The target is the immunity protein CdiI from Burkholderiales, possibly a single domain of it: MKLTPEAAIEVCERAAKRGLLVSRIEGGIWRNPGFEARIDCIWDGAEPPLDAKAAHENNLIAIEFIRSEFPEHDTFIITMLPITGRA

The starting design is a 93-residue minibinder: HKYKPAEAESEISVEQDENGNYIVSYRLNLYFEDDGGYWFASFTMTAYAASREEAREDLEAILNFLELIGEIFDAEEVEEAIEEVKELIKEFQ

In silico complex, binder last:
Amino acid sequence: MKLTPEAAIEVCERAAKRGLLVSRIEGGIWRNPGFEARIDCIWDGAEPPLDAKAAHENNLIAIEFIRSEFPEHDTFIITMLPITGRA
Amino acid sequence: HKYKPAEAESEISVEQDENGNYIVSYRLNLYFEDDGGYWFASFTMTAYAASREEAREDLEAILNFLELIGEIFDAEEVEEAIEEVKELIKEFQ
Repeated sequence: MKLTPEAAIEVCERAAKRGLLVSRIEGGIWRNPGFEARIDCIWDGAEPPLDAKAAHENNLIAIEFIRSEFPEHDTFIITMLPITGRA
Repeated sequence: HKYKPAEAESEISVEQDENGNYIVSYRLNLYFEDDGGYWFASFTMTAYAASREEAREDLEAILNFLELIGEIFDAEEVEEAIEEVKELIKEFQ
């Protein structure tokens, strides 16, 4: 079985239909009990506002980032925003 | 079907800064352990609001996120967070 963060990916896959954008991902290494952030494992997404199609495309790129960084980076902090970009 | 984390931690925060703006933030940490390995995921939403109405809108966005999470994950902490955010929304009406 592939060692992938499937649950996090499913959140990203389904987020755009609920009006949610993945705005940033910070990857790292879990050092039980702490998270060691890696500056070379940071992804910044598109800036809202976006329509639903553009948000979905952005969130697919976020998924590709997670897949490409795993398994060397096994811990992810995912920042989400409404696609309307509040404020 | 839902994913069941081994452990979950949820934290909601509404603070005011020195200018009277609201800082609305939410963090969810999910910890997974299975035959294939160990996993951690953290989801965050942070927003700044210039009014109580905007802060309520931010809380509603967090609720929308939590409802998505509750559709995907089986975690008591998520259900508790949903109720906590609903109560906060009432405070900002």

The site combines a strand edge with a helix face. The binder's third strand pairs with the backbone of target Phe76, Ile78 and Met80, while nearby aromatic side chains gather around target Trp30. The binder's helix covers target Val11 and Leu20 and forms salt bridges with target Arg14, Arg18 and Arg86.

All structures and effects on binding here are computational predictions, not measurements. Each round edits the template, meaning the best design so far.

## Round 1

What follows from Tyr38Leu and Trp39Ser in the third strand, with Asn64Ala in the helix?

Predicted binding is about the same, so the template stays. Leu38 only grazes target Trp30, and Ala64 gives up hydrogen bonding to target Arg18. Ser39 trades packing against target Thr4, Pro5 and Phe70 for a hydrogen bond to Thr4, which may offset some of the loss.

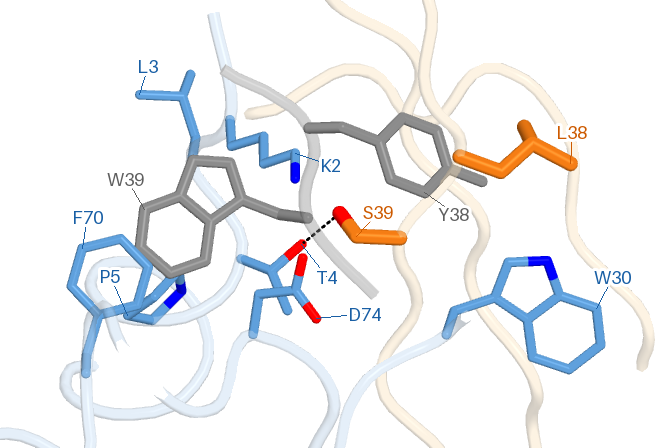
Trp39Ser and Tyr38Leu near target Thr4, Pro5, Trp30 and Phe70, with old side chains gray, new ones orange and target residues blue. Each close-up shows one of several predicted models, with close polar atoms joined by dashes; the discussion ignores those that don't recur across predictions.

## Round 2

How does the binder fare with Phe32Tyr in the second strand and Phe65His in the helix?

It is an equally good predicted binder, and neither edit is kept. Tyr32 brushes target Leu3. His65 lies against target Leu20 and Met80 as phenylalanine does, suggesting that a more polar ring can fill this space.

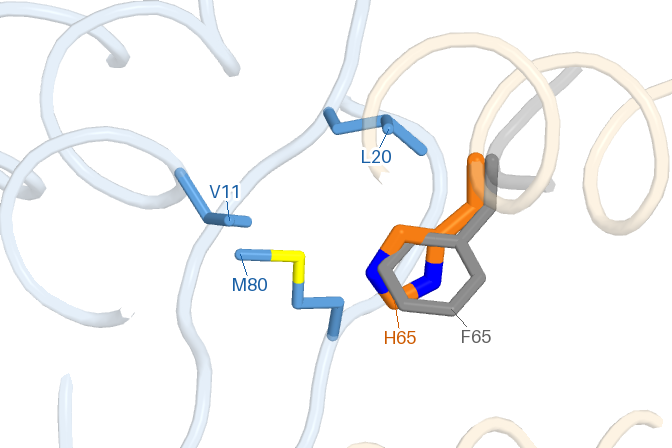
Phe65His beside target Val11, Leu20 and Met80.

## Round 3

What does Ile72Val do in the helix?

Predicted binding hardly moves, and isoleucine stays. Valine, a carbon shorter, still meets target Glu10 and Val11 but no longer reaches Arg14, so that contact appears dispensable.

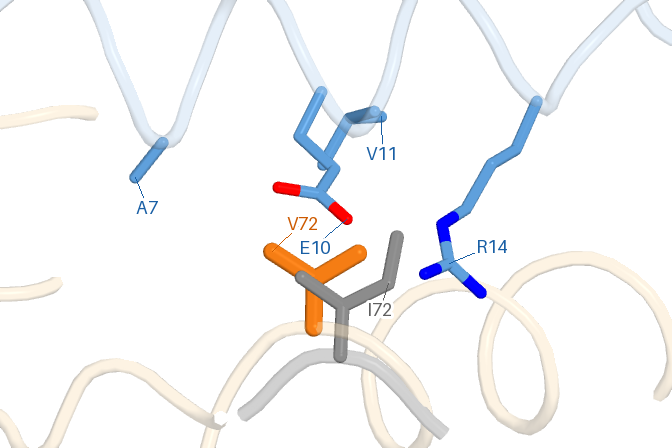
Ile72Val facing target Glu10, Val11 and Arg14.

## Round 4

How does Trp39His in the third strand compare with the template?

It is a better predicted binder and becomes the template. Tryptophan rests against target Thr4, Pro5 and Phe70, whereas histidine touches target Thr4 and Trp30 and hydrogen-bonds to Thr4. Combining ring packing with a polar bond may suit this partly polar patch.

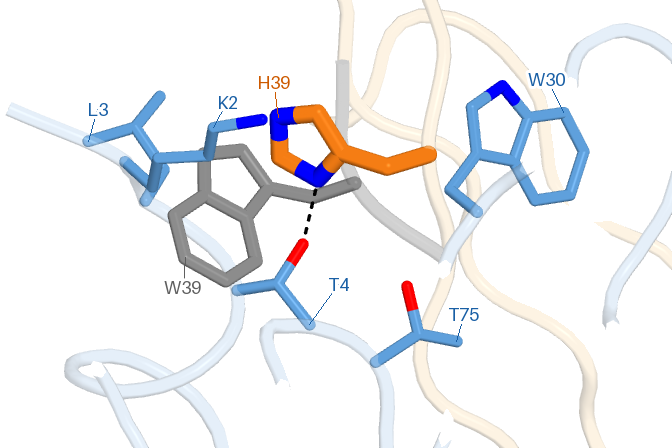
Trp39His near target Thr4 and Trp30, with the old binder laid onto the new pose.

## Round 5

What happens with Ser42Trp, in the paired stretch of the third strand?

The design is predicted to bind more weakly, so serine stays. Both residues bond through their backbones to target Phe76 and Ile78 and touch Ile77, leaving no local explanation. Elsewhere, binder Lys2 loses target Glu10 and binder Phe32 loses target Leu3, so the bulky ring may shift the fit.

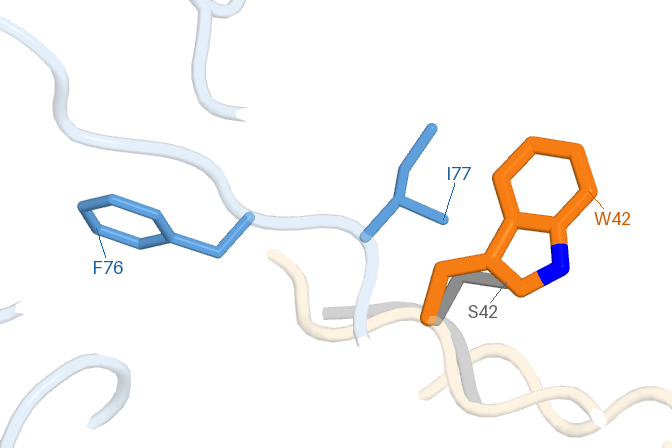
Ser42Trp beside target Phe76 and Ile77.

## Round 6

What is the effect of His39Leu in the third strand?

The result is a poorer predicted binder, and histidine remains. Leucine touches target Lys2, Thr4 and Asp74, but its hydrocarbon side chain cannot hydrogen-bond to Thr4, and the contact with target Trp30 disappears. Nonpolar bulk alone seems an inadequate substitute.

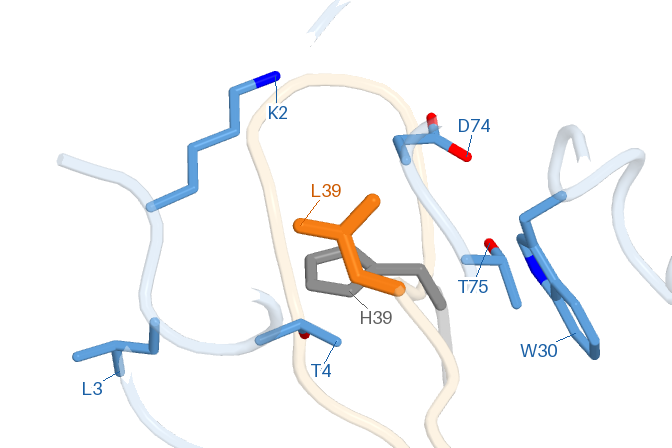
His39Leu among target Lys2, Thr4, Trp30 and Asp74.

## Round 7

How does the third strand take Ser42Ile?

Predicted binding is unchanged, as is the template. Backbone pairing with target Phe76 and Ile78 persists, along with the contact to Ile77. Branched side chains generally suit strands, but this one finds no new partner.

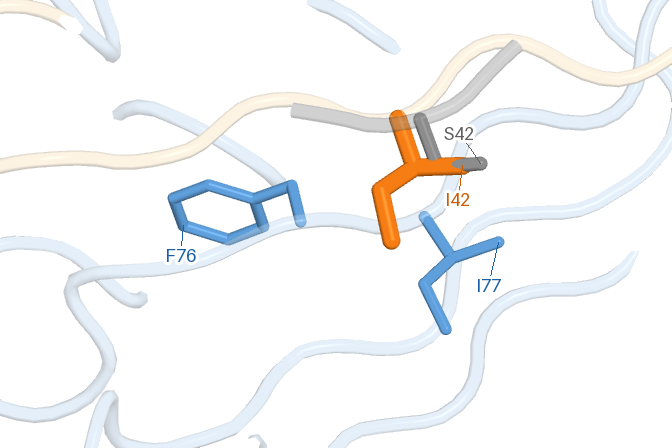
Ser42Ile next to target Phe76 and Ile77.

## Round 8

What comes of Met45Phe and Ala47Leu, farther along the third strand?

This design is predicted to bind more tightly, and both edits enter the template. Met45 lies along target Met80, Leu81 and Pro82, while Phe45 spans target Leu20 and Met80. Position 47 moves from target Ala87 to Pro82. Together the larger side chains probably cover this hydrophobic patch more fully, though neither can be credited alone.

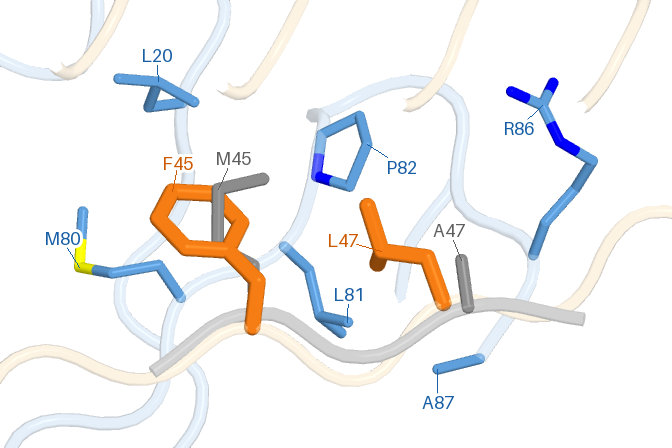
Met45Phe and Ala47Leu near target Leu20, Met80 and Pro82.

## Round 9

What results from Asp34Glu in the second strand, Phe40Ala in the third and Ile72Val in the helix?

The variant is a comparable predicted binder and is set aside. The longer Glu34 hydrogen-bonds to the backbone of target Lys2 and Leu3. Ala40 still touches target Trp30 but loses Phe35, Thr75 and the pairing with Phe76, while Val72 loses target Val11. Gains and losses may cancel.

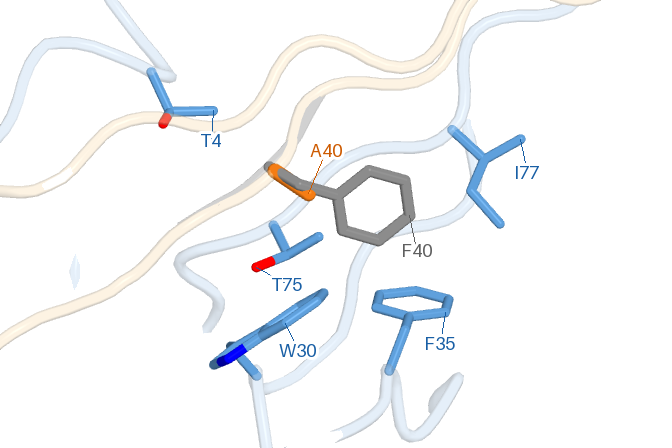
Phe40Ala near target Trp30, Phe35 and Thr75.

## Round 10

How do Phe32Leu in the second strand and Phe43Met in the third affect the design?

They make a far poorer predicted binder and are dropped. Leu32 retains target Leu3 but loses Thr4 and Ala7. Phe43 sits against target Val11 and Ile78, which methionine scarcely reaches. Broad, rigid rings may fill these spaces better than aliphatic chains, although each edit's share of the loss is unknown.

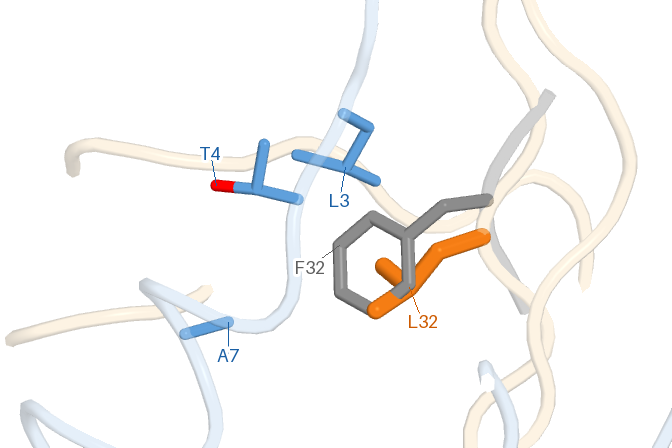
Phe32Leu beside target Leu3, Thr4 and Ala7.

## Round 11

What do Tyr38Lys and Tyr48Lys do at opposite ends of the third strand?

Predicted binding stays level, and the template stands. Either residue at 38 only skims target Trp30. Lys48 loses the backbone pairing that Tyr48 has with target Arg86, suggesting that this link contributes little.

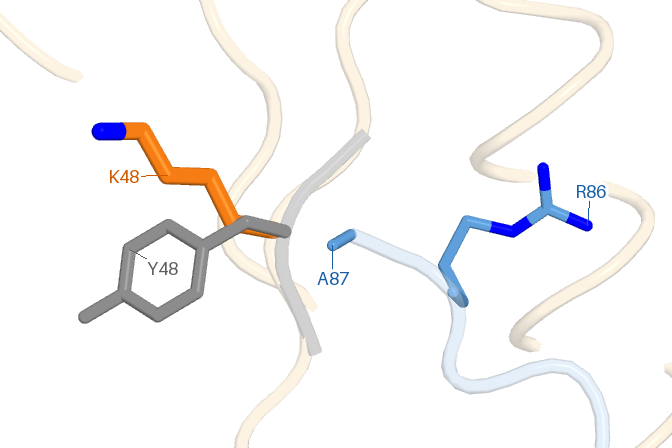
Tyr48Lys beside target Arg86 and Ala87.

## Round 12

What happens when the helix carries Phe65Gln and Ile69Val?

The design is predicted to bind much more weakly, and neither edit is kept. Gln65 still meets target Leu20 and Met80, but places a flexible amide against nonpolar side chains. Val69 falls short of target Val11, which isoleucine reaches. Either the missing ring or the shorter side chain could be responsible, or both.

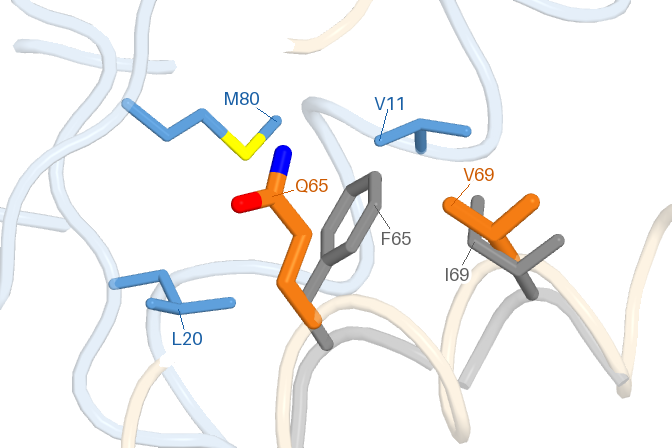
Phe65Gln and Ile69Val facing target Val11, Leu20 and Met80.

## Round 13

How do the strand edits Asp34Glu and Phe40Ala fare with Ile72 left in place?

Predicted binding matches that of the template, which stays. Glu34 now bonds to the backbone of target Met1 and Lys2, where aspartate makes only glancing contact, and Ala40 again retains only target Trp30. Comparison with round 9 supports the view that Ile72Val matters little.

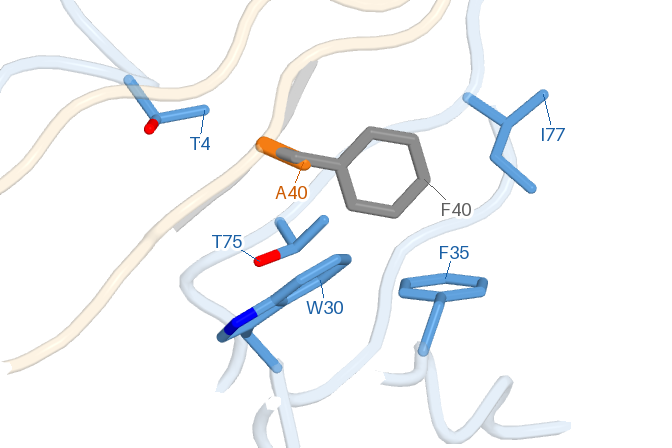
Phe40Ala with target Trp30, Phe35 and Thr75.

## Round 14

What follows from Tyr38Phe and Leu47Ile in the third strand, with Phe73Val in the loop after the helix?

The combination is a better predicted binder and becomes the template. Phe38, lacking the hydroxyl, settles against target Trp30, and Ile47 keeps target Pro82. Val73 loses target Val11 and only grazes Ala7. Meanwhile binder Phe40 gains backbone pairing with target Asp74, and binder Phe43 reaches target Ala8. The strand may seat better, but no single edit is isolated.

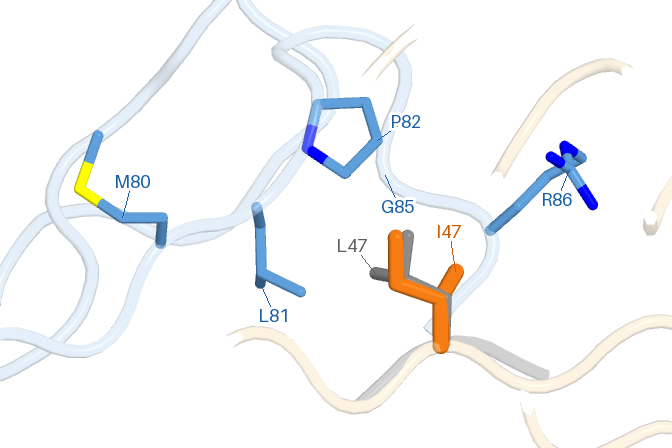
Leu47Ile near target Met80, Pro82 and Arg86.

## Round 15

What is the effect of Tyr3Thr in the opening loop and Leu68Ile in the helix?

A much poorer predicted binder results, so the template holds. Thr3 touches target Leu3 instead of Glu6 and Ala7. Ile68 meets target Val11, Arg14 and Arg18 as leucine does, but binder Phe40 loses its pairing with target Asp74. Removing the ring, or branching closer to the helix backbone, may disturb the seating.

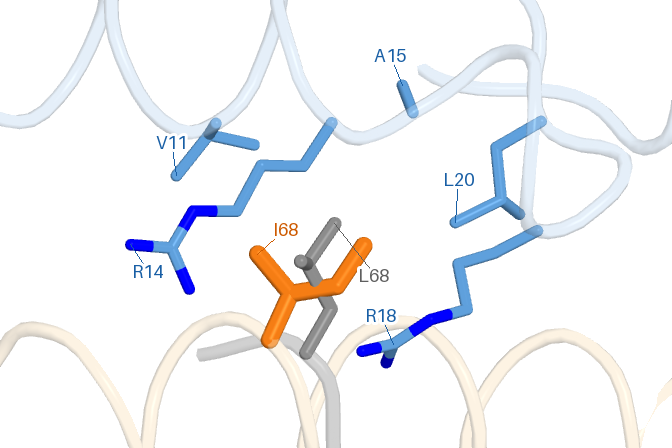
Leu68Ile facing target Val11, Arg14 and Arg18.

## Round 16

How does the design respond to Phe38Trp in the third strand and Leu68Gln in the helix?

It is predicted to bind far more weakly and is discarded. Trp38 preserves the contact with target Trp30. Gln68 still lies along target Arg14 and Arg18, but exchanges packing against Val11 for a hydrogen bond to its backbone. Lost hydrophobic contact is a plausible cause, though the larger ring at 38 may contribute.

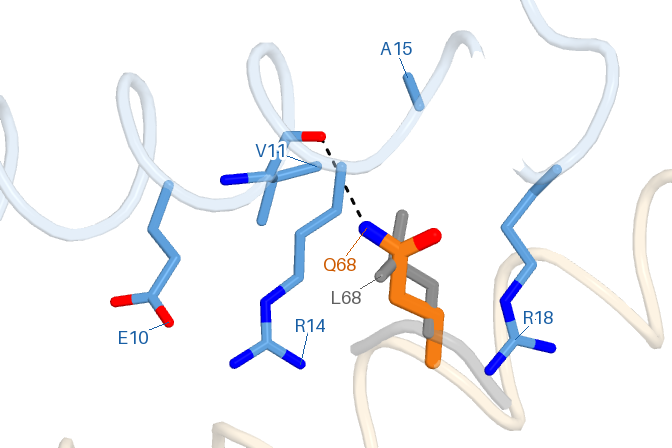
Leu68Gln beside target Val11, Arg14 and Arg18.

## Round 17

What comes of His39Tyr and Ile47Leu in the third strand?

The pair is predicted to bind more tightly, and both edits are carried forward. His39 here touches target Pro5 and Asp74. Tyrosine keeps these, adds target Leu3, Thr4 and Phe70, and hydrogen-bonds to the backbone of Ala7. Either residue at 47 covers target Pro82, so the contacts point toward tyrosine's longer reach without proving it responsible.

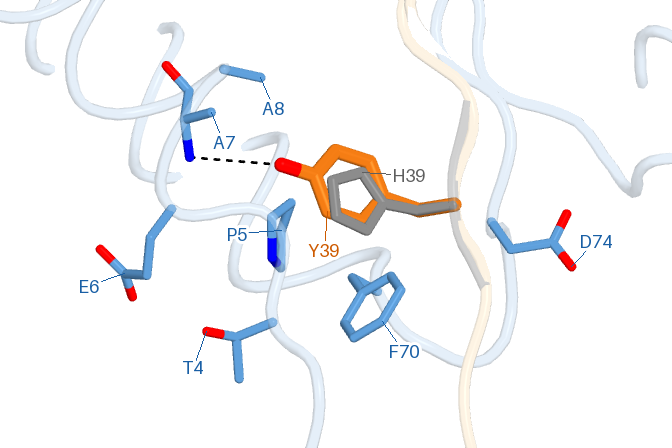
His39Tyr among target Thr4, Pro5, Ala7, Phe70 and Asp74.

## Round 18

What does Ser42Met do in the third strand?

Predicted binding is much the same, and serine is retained. Methionine preserves the pairing with target Phe76 and Ile78 and the contact with Ile77. This position seems to work mainly through its backbone.

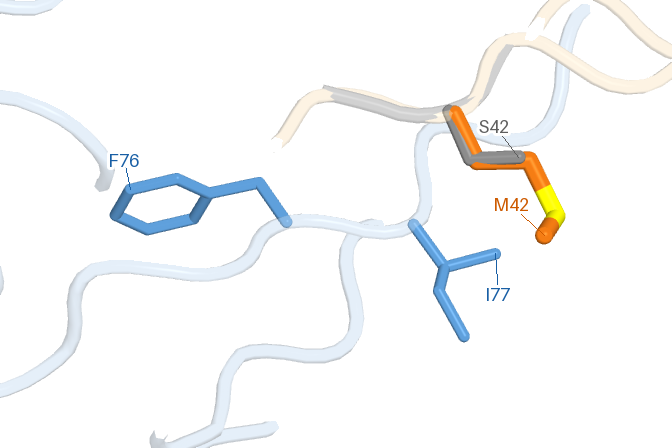
Ser42Met alongside target Phe76 and Ile77.

## Round 19

How do Tyr39Gly and Phe45Met in the third strand compare with the template?

They give a poorer predicted binder and are not adopted. Without a side chain, Gly39 loses tyrosine's broad packing and its bond to target Ala7. Met45 keeps target Met80 but loses Leu20. Both changes thin the interface, and either may explain the decline.

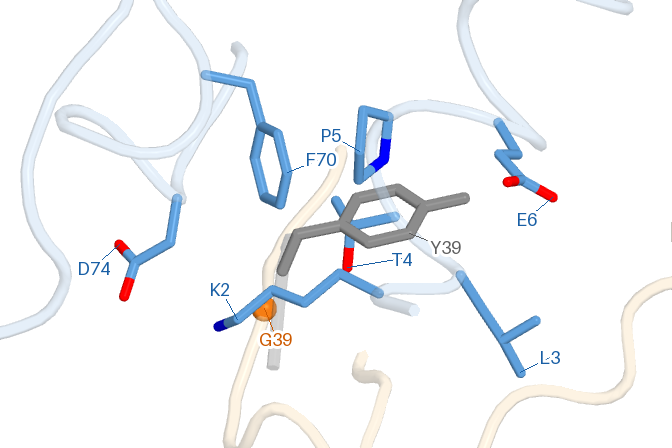
Tyr39Gly near target Thr4, Pro5, Phe70 and Asp74.

## The resulting design

The best design overall is the template from round 17: HKYKPAEAESEISVEQDENGNYIVSYRLNLYFEDDGGFYFASFTFTLYAASREEAREDLEAILNFLELIGEIVDAEEVEEAIEEVKELIKEFQ

It carries Tyr38Phe, Trp39Tyr, Met45Phe, Ala47Leu and Phe73Val. It is a far better predicted binder than the start, and its interface is modelled with confidence.

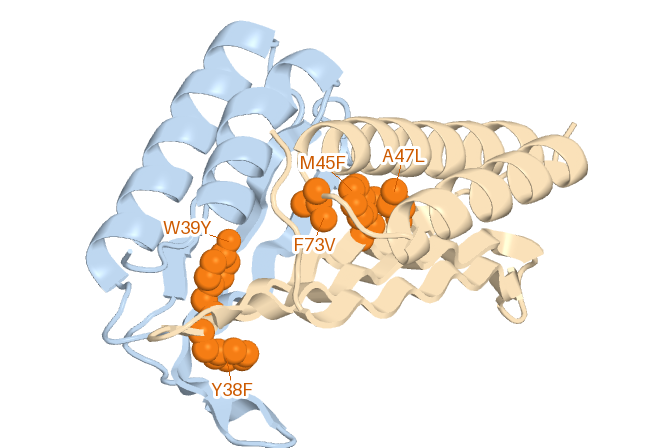
The whole final complex, with the target pale blue, the binder pale orange and side chains that differ from the start as orange spheres.

The predictions favor a binder strand whose positions 40, 42 and 44 pair with the target backbone from Asp74 to Met80. Along it, they favor a ring capable of hydrogen bonding at 39, with tyrosine in the best design, and phenylalanine at 43 against target Val11 and Ile78. Phenylalanine at 45 and leucine or isoleucine at 47 cover target Leu20, Met80 and Pro82.

On the binder's helix, the favored pattern is a ring at 65, leucine at 68, isoleucine at 69 and isoleucine or valine at 72. Binder Glu67 and Glu71 complement target Arg18 and Arg14, though no edit tests them.

The predictions argue against tryptophan at 42 and leucine at 39. They also disfavor, as pairs, removing the rings at 32 and 43 or at 39 and 45, glutamine at 65 with valine at 69, and replacing Leu68 alongside Tyr3Thr or Phe38Trp. Overall, they favor keeping the target's nonpolar patches covered, with hydrogen bonds added to that packing.